# Fitting a nanobody to a helical site on a sulfurtransferase

The site on this gammaproteobacterial sulfurtransferase poses a problem of mixed chemistry. Its helices present aromatic and aliphatic side chains among carboxylates and lysines, so a binder has to cover nonpolar surface while leaving the charged groups either hydrated or suitably paired.

Target sequence: MLAELARDEDGFLINRNQWSEGVAEAMALEDGLTLTASHWDIIYFMQAYYDEFNHQPNARLFARAIKKKLGAEKGASIYLYKLFPDGPLKYANKYAGLPIPPSCI

Starting nanobody: QVQLVESGGGLVQAGDSLRLSCAASGRHFIFYPSGWFRQAPGKERERVASIRFLTDSTDYADSVKGRFTISRDNAKRTLYLQMNTLKPEDTAVYYCAAIRGNGLYYWGQGTQVTVSS

Structure prediction before any mutation:
């Protein structure tokens, strides 16, 4: 499944049109993570952000935008790092099928 | 999967108002960019109004600006189109649409709006 997809050296999809929820779940499982409904809220948020602005936020703006739209609890660092221990911005984008954010390179 | 069902269409006179509703099924509908399209007989389907999740930014076709208002009730997973000061040229089948994360569209079946003089 994942072996047939074009991915960069960090495991990010090259071609977004190959993205699906199943691909996202497989990528997350590869990283040792099972995606829950709470993870999906953040992943879909990131897709909406990218579709509206055509770029990614930095980590501070990411958290602030989540707080504003989804509520203060979900934008809190402790909440986001519980969901994505290795970096919420980077891994929400990876599982969203979006490019690695410039601030995460 | 998301299914979209439009309602509220009908036959009205010029100058009347109608409110269209689009009921959505699907766990995460509210995150999708969504909007209303219409297709008159013999014409191509055109965007009427759209709304974005993040900013609540709205966009309207020039022909309906000031007369139509799009809105969304996220708790009810429902998209609305308030159509005021209707004109005969607004006669069309109106479709609700949402865009998936992979760029493909979900479409409703459509609801007929007919405006007589």
């Amino acid at each position: 499944m994942l072996a047939e997809l074009a991915r960069d050296e960090d495991g990010f999809l090259i071609n977004r049109n190959q993205w699906s929820e199943g691909v996202a779940e497989a990528m997350a499982l590869e990283d040792g993570l099972t995606l829950t409904a709470s993870h999906w809220d953040i992943i879909y948020f990131m897709q909406a952000y990218y579709d509206e602005f055509n770029h990614q936020p930095n980590a501070r703006l990411f958290a602030r935008a989540i707080k504003k739209k989804l509520g203060a609890e979900k934008g809190a660092s402790i909440y986001l790092y519980k969901l994505f221990p290795d970096g919420p911005l980077k891994y929400a984008n990876k599982y969203a099928g979006l490019p690695i954010p410039p601030s995460c390179i | 999967q998301v299914q979209l069902v439009e309602s509220g269409g009908g036959l009205v006179q010029a100058g009347d108002s109608l409110r269209l509703s689009c009921a959505a099924s699907g766990r995460h509908f509210i995150f999708y960019p969504s909007g209303w399209f219409r297709q008159a007989p013999g014409k191509e389907r055109e965007r009427v109004a759209s709304i974005r999740f993040l900013t609540d930014s709205t966009d309207y076709a020039d022909s309906v600006k000031g007369r139509f208002t799009i809105s969304r009730d996220n708790a009810k997973r429902t998209l609305y189109l308030q159509m005021n000061t209707l004109k005969p040229e607004d006669t069309a089948v109106y479709y609700c649409a949402a865009i998936r994360g992979n760029g493909l569209y979900y479409w409703g079946q459509g609801t007929q709006v007919t405006v007589s003089s």

Numbering is sequential along each chain and follows no antibody scheme. Every structure here, and every gain, loss or lack of change, is a computational estimate rather than a measurement.

At the outset, His28 and Phe31 of the nanobody's CDR1 lie against target Asp41, Tyr44 and their neighbours. CDR2 residues 52 to 56 meet target Phe45, Tyr49, Glu52 and Lys69, and CDR3 adds a backbone hydrogen bond from Gly101 to target Arg16. All mutations are in the nanobody. Each step is compared with the reference, the best design so far, which is initially the starting sequence.

## Step 1: Thr55→Gly

Thr55→Gly, in CDR2, is predicted to diminish binding. Threonine hydrogen-bonds to target Glu52 through both its backbone and its hydroxyl, whereas the glycine variant cannot be placed reliably on the target. Losing the hydroxyl and loosening the loop could both contribute. The reference keeps its threonine.

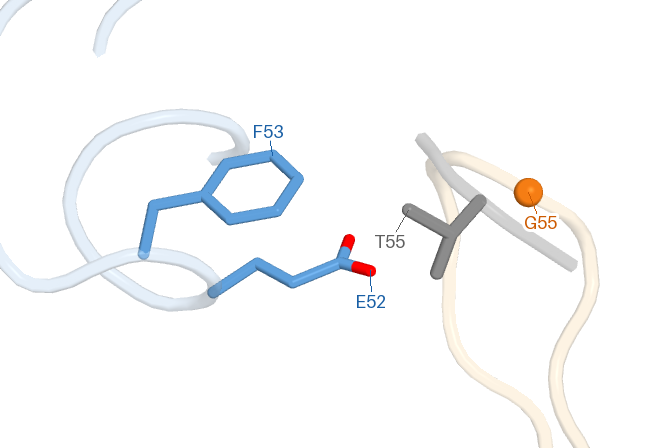
Thr55→Gly beside target Glu52 and Phe53, with the old side chain gray, the new one orange and target residues blue. Only one of the repeated predictions is pictured each time, with dashes for its possible hydrogen bonds; the text goes by what most predictions agree on, which may be fewer bonds.

## Step 2: Phe31→Ile and Phe53→Trp

Combining Phe31→Ile in CDR1 with Phe53→Trp in CDR2 is predicted to be neutral. Phe31 touches target Asp41, Tyr44, Phe45 and Leu70, of which isoleucine retains only Tyr44. Trp53 keeps the old ring's contacts with target Phe45 and Lys69, adding Ala48 and a backbone hydrogen bond to Glu52. The whole pose shifts, and gains may simply offset losses. Neither mutation is kept.

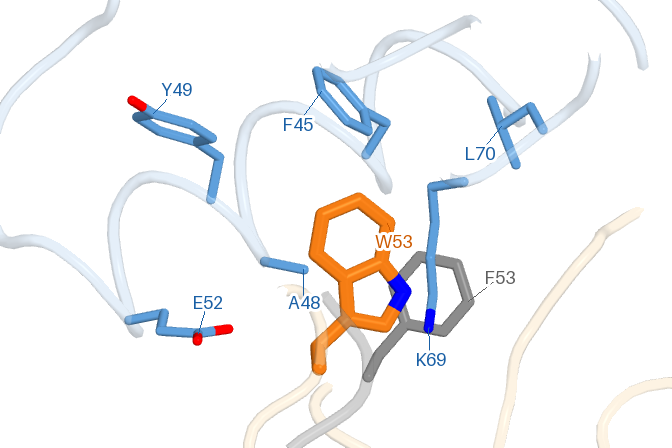
Phe53→Trp among target Phe45, Ala48, Glu52 and Lys69.

## Step 3: Leu54→Glu

With Leu54→Glu in CDR2, the modelled interface deteriorates. Leucine rests against target Phe45 and Tyr49 while its backbone bonds to Glu52 and Lys69. The variant has no dependable binding geometry, plausibly because a carboxylate is costly to dehydrate against aromatic rings. The reference is unchanged.

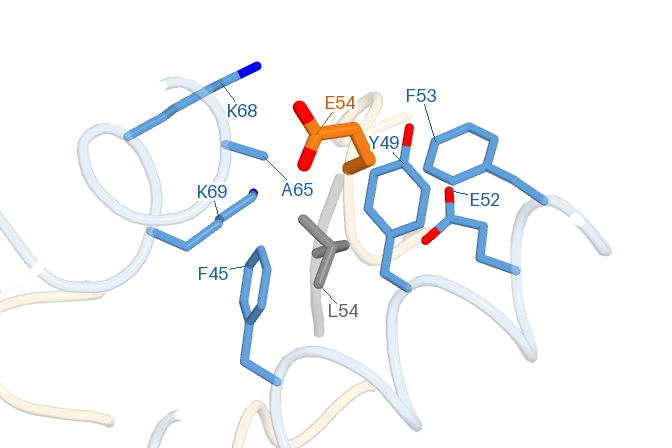
Leu54→Glu near target Phe45, Tyr49, Glu52 and Lys69.

## Step 4: Phe31→Trp

Phe31→Trp leaves predicted binding about where it was. The larger CDR1 ring still reaches target Tyr44 and Leu70 but gives up Asp41 and Phe45. Elsewhere, nanobody Phe53 gains target Ala48, and nanobody Ile99 meets target Asp51. The indole seems tolerated without offering a net advantage, so phenylalanine stays.

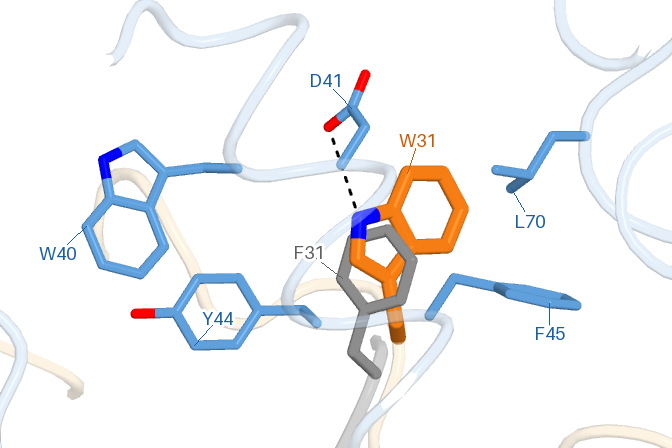
Phe31→Trp with target Trp40, Asp41, Tyr44, Phe45 and Leu70.

## Step 5: His28→Arg and Phe31→Lys

The CDR1 pair His28→Arg and Phe31→Lys is predicted to be deleterious. In the reference, His28 lies against target Trp40 and Tyr44 and hydrogen-bonds to Asp41, while Phe31 covers the adjoining nonpolar surface. No convincing arrangement emerges for the variant, which is dropped. Flexible cations may replace these rings poorly even near an aspartate, though their separate effects are unknown.

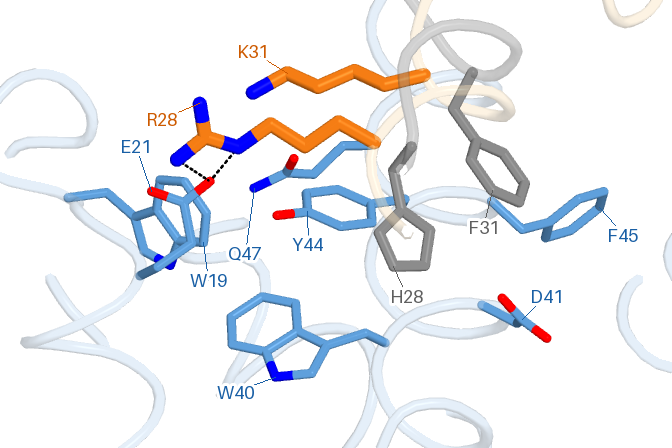
His28→Arg and Phe31→Lys near target Trp40, Asp41, Tyr44 and Phe45.

## Step 6: Phe53→Leu and Leu54→Asp

Introducing Phe53→Leu and Leu54→Asp together is predicted to diminish binding. Both original CDR2 side chains contact target Phe45, and the variant's placement is too uncertain to assign new contacts. The result resembles that of glutamate at 54, which makes the aspartate a suspect without clearing Leu53. The reference stands.

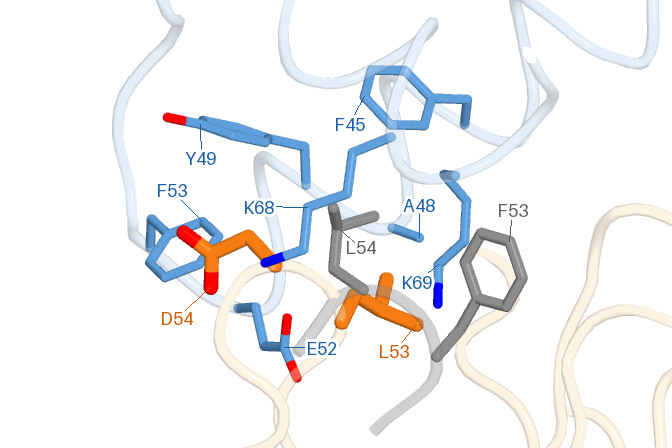
Phe53→Leu and Leu54→Asp facing target Phe45, Tyr49, Glu52 and Lys69.

## Step 7: Arg27→Lys and Thr55→Pro

When Arg27→Lys in CDR1 accompanies Thr55→Pro in CDR2, the modelled interface deteriorates. Arg27 only grazes target Ala37, whereas Thr55 hydrogen-bonds to target Glu52. Proline has neither a hydroxyl nor a backbone NH, which may explain why the variant finds no well-defined position, although the lysine could contribute. Both are discarded.

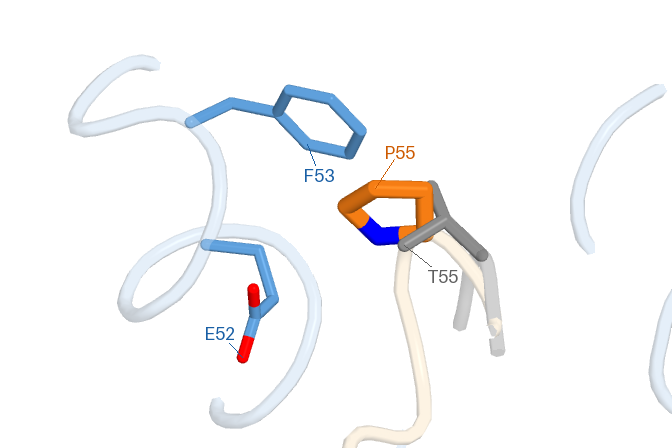
Thr55→Pro next to target Glu52 and Phe53.

## Step 8: Arg52→Asp

The CDR2 charge reversal Arg52→Asp is predicted to be deleterious. Nanobody Arg52 lies against target Glu52, so aspartate would substitute a short acid beside another acid. Repulsion and lost packing are reasonable explanations, but there is no trustworthy geometry against which to check them. Arginine is retained.

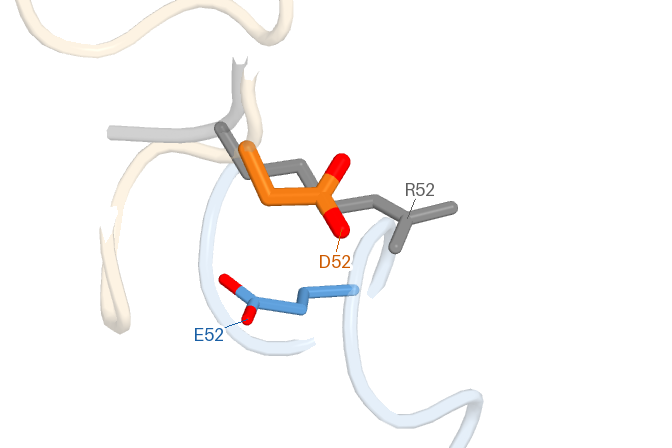
Arg52→Asp opposite target Glu52.

## Step 9: Phe53→Ala

Phe53→Ala, in CDR2, is predicted to boost binding greatly. The ring's packing against target Phe45 and Lys69 disappears, while the backbone keeps its hydrogen bond to Lys69 and adds one to Glu52. CDR1 now engages that lysine too: Ile30 and Phe31 press against it, and the Ile30 backbone hydrogen-bonds to it.

The likely reading is that the ring obstructed a better fit around target Lys69. That fit apparently outweighs several losses, including the salt bridge from nanobody Asp56 to Lys69 and the bond from Gly101 to target Arg16. This variant becomes the reference.

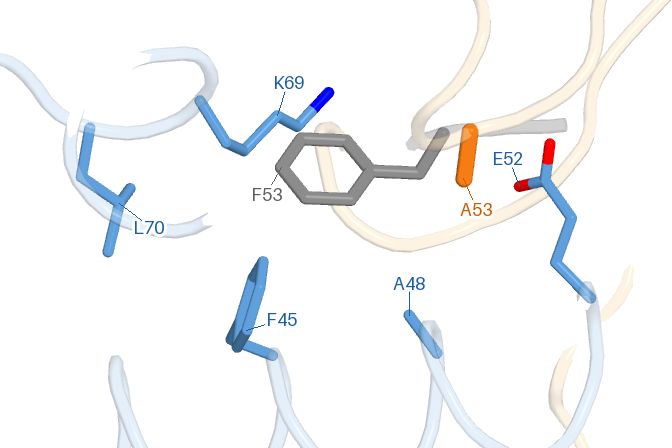
Phe53→Ala amid target Phe45, Ala48, Glu52, Lys69 and Leu70.

## Step 10: Leu54→Ile and Gly103→Pro

With Leu54→Ile in CDR2 and Gly103→Pro in CDR3, the modelled interface improves. Isoleucine preserves leucine's current contacts with target Phe45, Ala48, Tyr49, Glu52 and Phe53, releasing only Lys69. Position 103 makes no persistent target contact before or after. A β-branched side chain may suit the patch, or proline may stiffen CDR3, but the contacts do not explain the gain. Both mutations enter the reference.

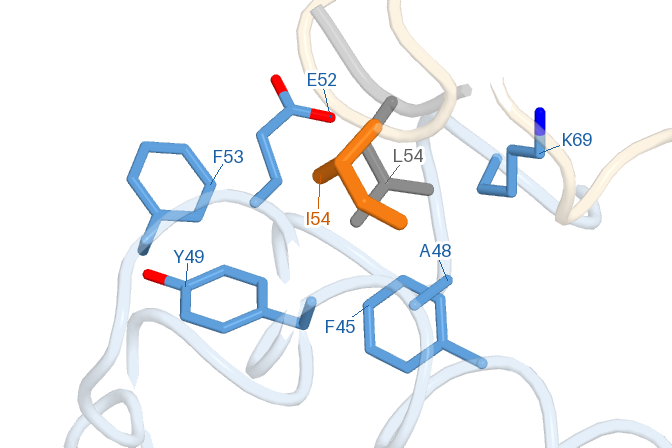
Leu54→Ile against target Phe45, Ala48, Tyr49 and Phe53.

## Step 11: Arg27→Ile

Arg27→Ile, in CDR1, is predicted to diminish binding. By now the arginine rests on target Ala37 and forms a salt bridge with Asp41, despite the nearby positive charge of Lys74. Isoleucine makes no lasting contact, and the rest of the loop suffers: His28 leaves target Tyr44, while the Ile30 hydrogen bond and Phe31 packing to target Lys69 vanish. Arg27 appears to help seat CDR1, and it stays.

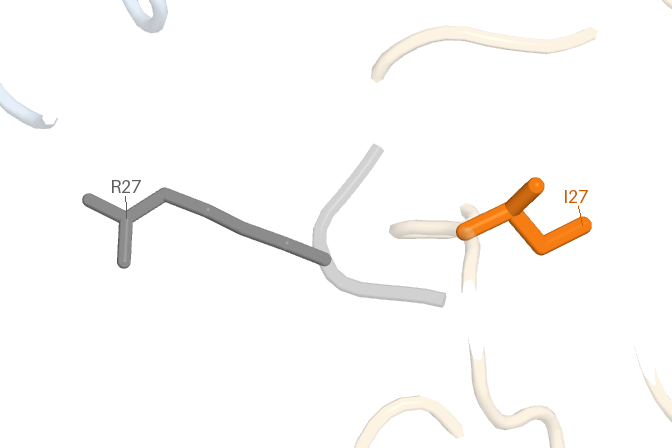
Arg27→Ile, with the old binder overlaid on the new pose and no target residue near enough to draw.

## Step 12: Phe31→Tyr and Thr55→Ile

Together, Phe31→Tyr and Thr55→Ile are predicted to be strongly deleterious. Tyr31 hydrogen-bonds to the backbone of target Asp41 and trades contact with Lys69 for Ala48. Ile55 keeps the backbone bond to target Glu52 but cannot make the side-chain bond. A salt bridge between nanobody Arg100 and target Glu21 also goes. Adding a hydroxyl at 31 and removing one at 55 may each carry a cost, and the pair is rejected.

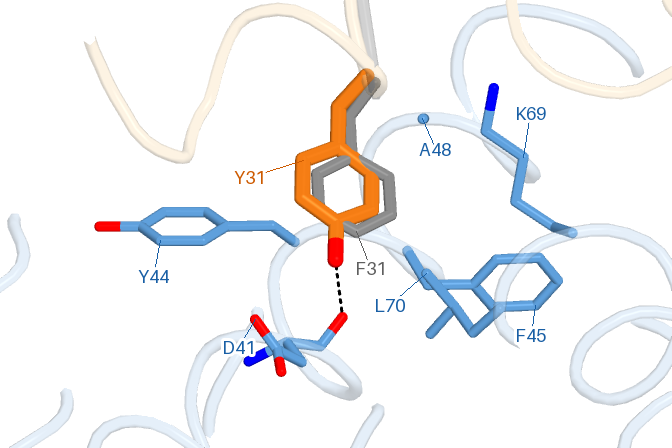
Phe31→Tyr among target Asp41, Tyr44, Phe45, Ala48 and Lys69.

## Step 13: Tyr32→Leu and Thr55→Ser

Together, Tyr32→Leu in CDR1 and Thr55→Ser in CDR2 are predicted to be beneficial. Serine maintains the backbone and hydroxyl bonds to target Glu52 while shedding threonine's packing against Glu52 and Phe53, suggesting that the methyl group is dispensable. Neither residue at 32 steadily touches the target, so any effect there is probably indirect. Framework Asn74 gains a hydrogen bond to target Lys69, and Arg100 loses its bridge to target Glu21. Both mutations are carried forward, with the credit unresolved.

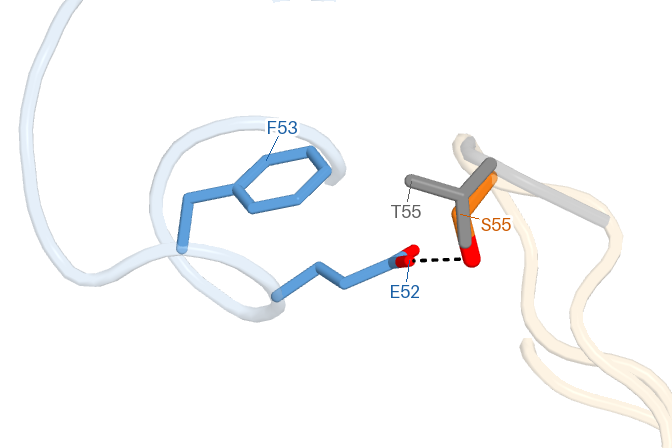
Thr55→Ser alongside target Glu52 and Phe53.

## Step 14: Arg52→Lys and Ala53→Phe

Pairing Arg52→Lys with the reversion Ala53→Phe makes the modelled interface deteriorate. Lysine still lies against target Glu52, and the restored ring regains target Phe45 and Lys69. However, nanobody Ile30 and Phe31 lose their hold on Lys69 as the Asp56 salt bridge returns. This mirrors step 9 and supports the idea that the ring competes with CDR1, although Lys52 may share responsibility. The reference keeps Arg52 and Ala53.

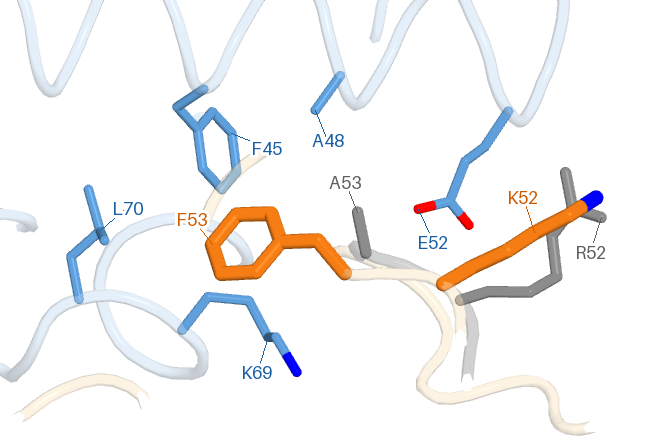
Arg52→Lys and Ala53→Phe near target Phe45, Glu52 and Lys69.

## Step 15: Ile54→Glu

Ile54→Glu is predicted to diminish binding sharply. Glutamate touches the same target residues as isoleucine, Phe45, Ala48, Tyr49 and Phe53, and even forms a salt bridge with Lys69, which loses its bond to nanobody Asn74. Presumably the ion pair cannot repay the cost of placing a charge in such nonpolar surroundings, in keeping with the earlier acids at this position. Isoleucine remains.

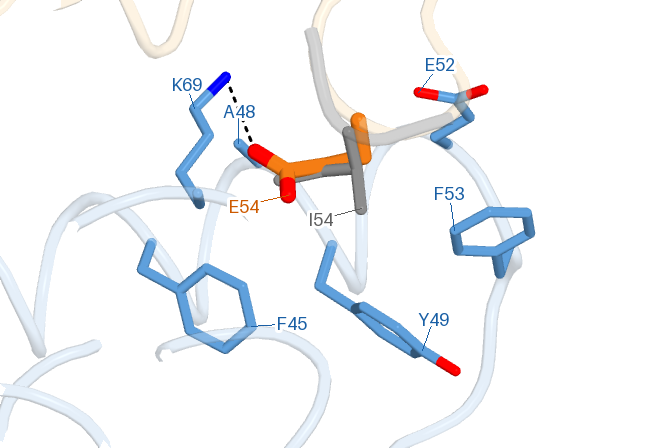
Ile54→Glu with target Phe45, Ala48, Tyr49, Phe53 and Lys69.

## Step 16: Phe31→Ile

On its own, Phe31→Ile is predicted to be deleterious. Isoleucine reaches target Tyr44, Phe45 and Lys69 but misses Asp41 and Leu70, and a regained bond from nanobody His28 to Asp41 does not compensate. A ring probably spans this surface better. The same mutation was part of a neutral pair in step 2, but there it came with Trp53 and a shifted pose. The reference retains Phe31.

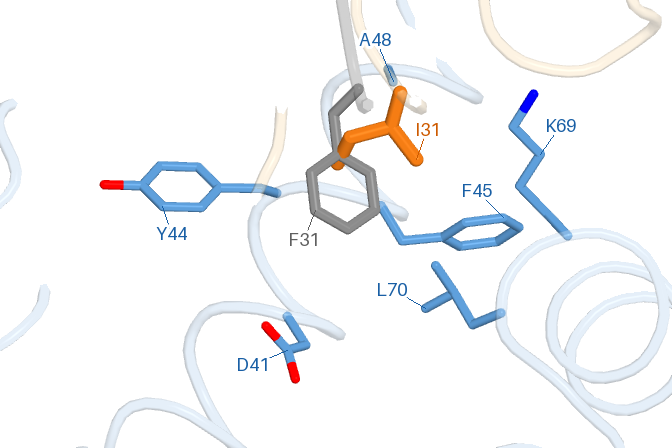
Phe31→Ile facing target Asp41, Tyr44, Phe45, Lys69 and Leu70.

## Step 17: Phe31→Tyr and Asp56→Ala

With Phe31→Tyr in CDR1 and Asp56→Ala in CDR2, the modelled interface deteriorates. Tyrosine retains all of phenylalanine's partners and adds hydrogen bonds to target Asp41. Alanine removes only a glancing contact with target Lys68, and nanobody Asn74 loses its bond to Lys69. These contacts give no clear explanation. Burying the hydroxyl might be costly, but tyrosine is not isolated here or in step 12. Neither mutation is adopted.

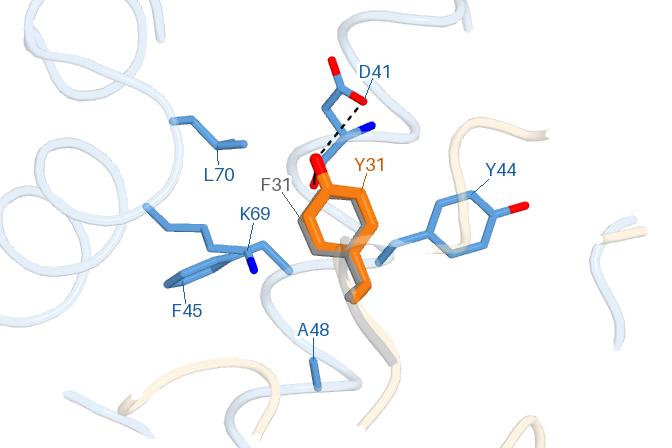
Phe31→Tyr beside target Asp41, Tyr44, Phe45 and Leu70.

## Step 18: Ser55→Arg

Ser55→Arg, in CDR2, is predicted to diminish binding. Arginine replaces the hydroxyl's bond with a salt bridge to target Glu52, bonds to that residue's backbone and leans on target Phe53. The richer contacts do not account for the result; perhaps ordering and dehydrating a long side chain costs more than they return. Serine stays.

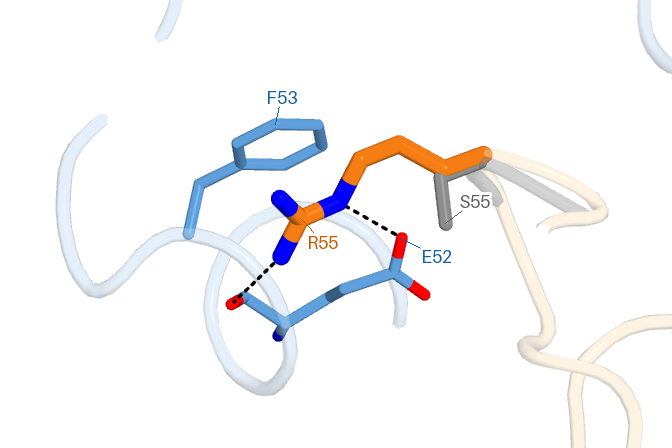
Ser55→Arg by target Glu52 and Phe53.

## What this target wants from a binder

The best design overall is the reference from step 13, carrying Tyr32→Leu, Phe53→Ala, Leu54→Ile, Thr55→Ser and Gly103→Pro. It is predicted to bind far better than the starting nanobody, and its interface is modelled with confidence.

Final nanobody: QVQLVESGGGLVQAGDSLRLSCAASGRHFIFLPSGWFRQAPGKERERVASIRAISDSTDYADSVKGRFTISRDNAKRTLYLQMNTLKPEDTAVYYCAAIRGNPLYYWGQGTQVTVSS

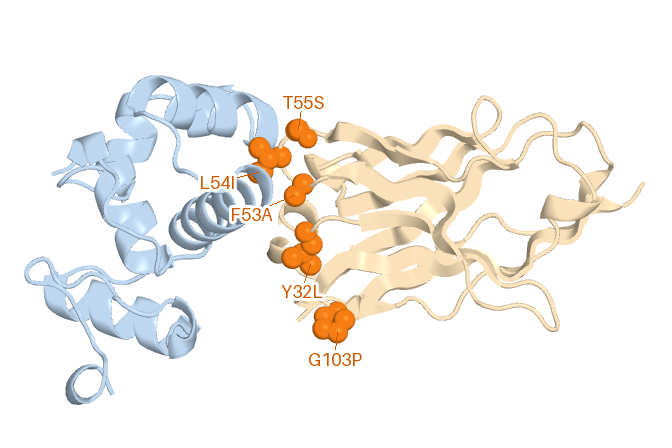
The final complex, with the target pale blue, the nanobody pale orange and side chains that differ from the start as orange spheres.

The predictions favor two nonpolar anchors. Nanobody Phe31 spans target Tyr44, Phe45, Lys69 and Leu70, and a branched aliphatic residue at 54 sits against target Phe45, Ala48, Tyr49 and Phe53. At nanobody position 53 they favor alanine, the only mutation to give a large predicted gain by itself, apparently because it lets Ile30 and Phe31 close around target Lys69.

Around these anchors, the preferred polar groups are Arg27 paired with target Asp41, and Arg52 and a small hydroxyl side chain at 55 beside target Glu52. Leu32 and Pro103 belong to beneficial pairs, but their individual value is unknown.

The predictions argue against acids at nanobody positions 52 and 54, a phenyl ring at 53, and removal of either the charge at 27 or the hydroxyl at 55. No replacement tried at 31 improves on phenylalanine. They also caution against judging a mutation by an added salt bridge, since side chains that match the size and polarity of their surroundings fare better here than those that merely reach an opposite charge.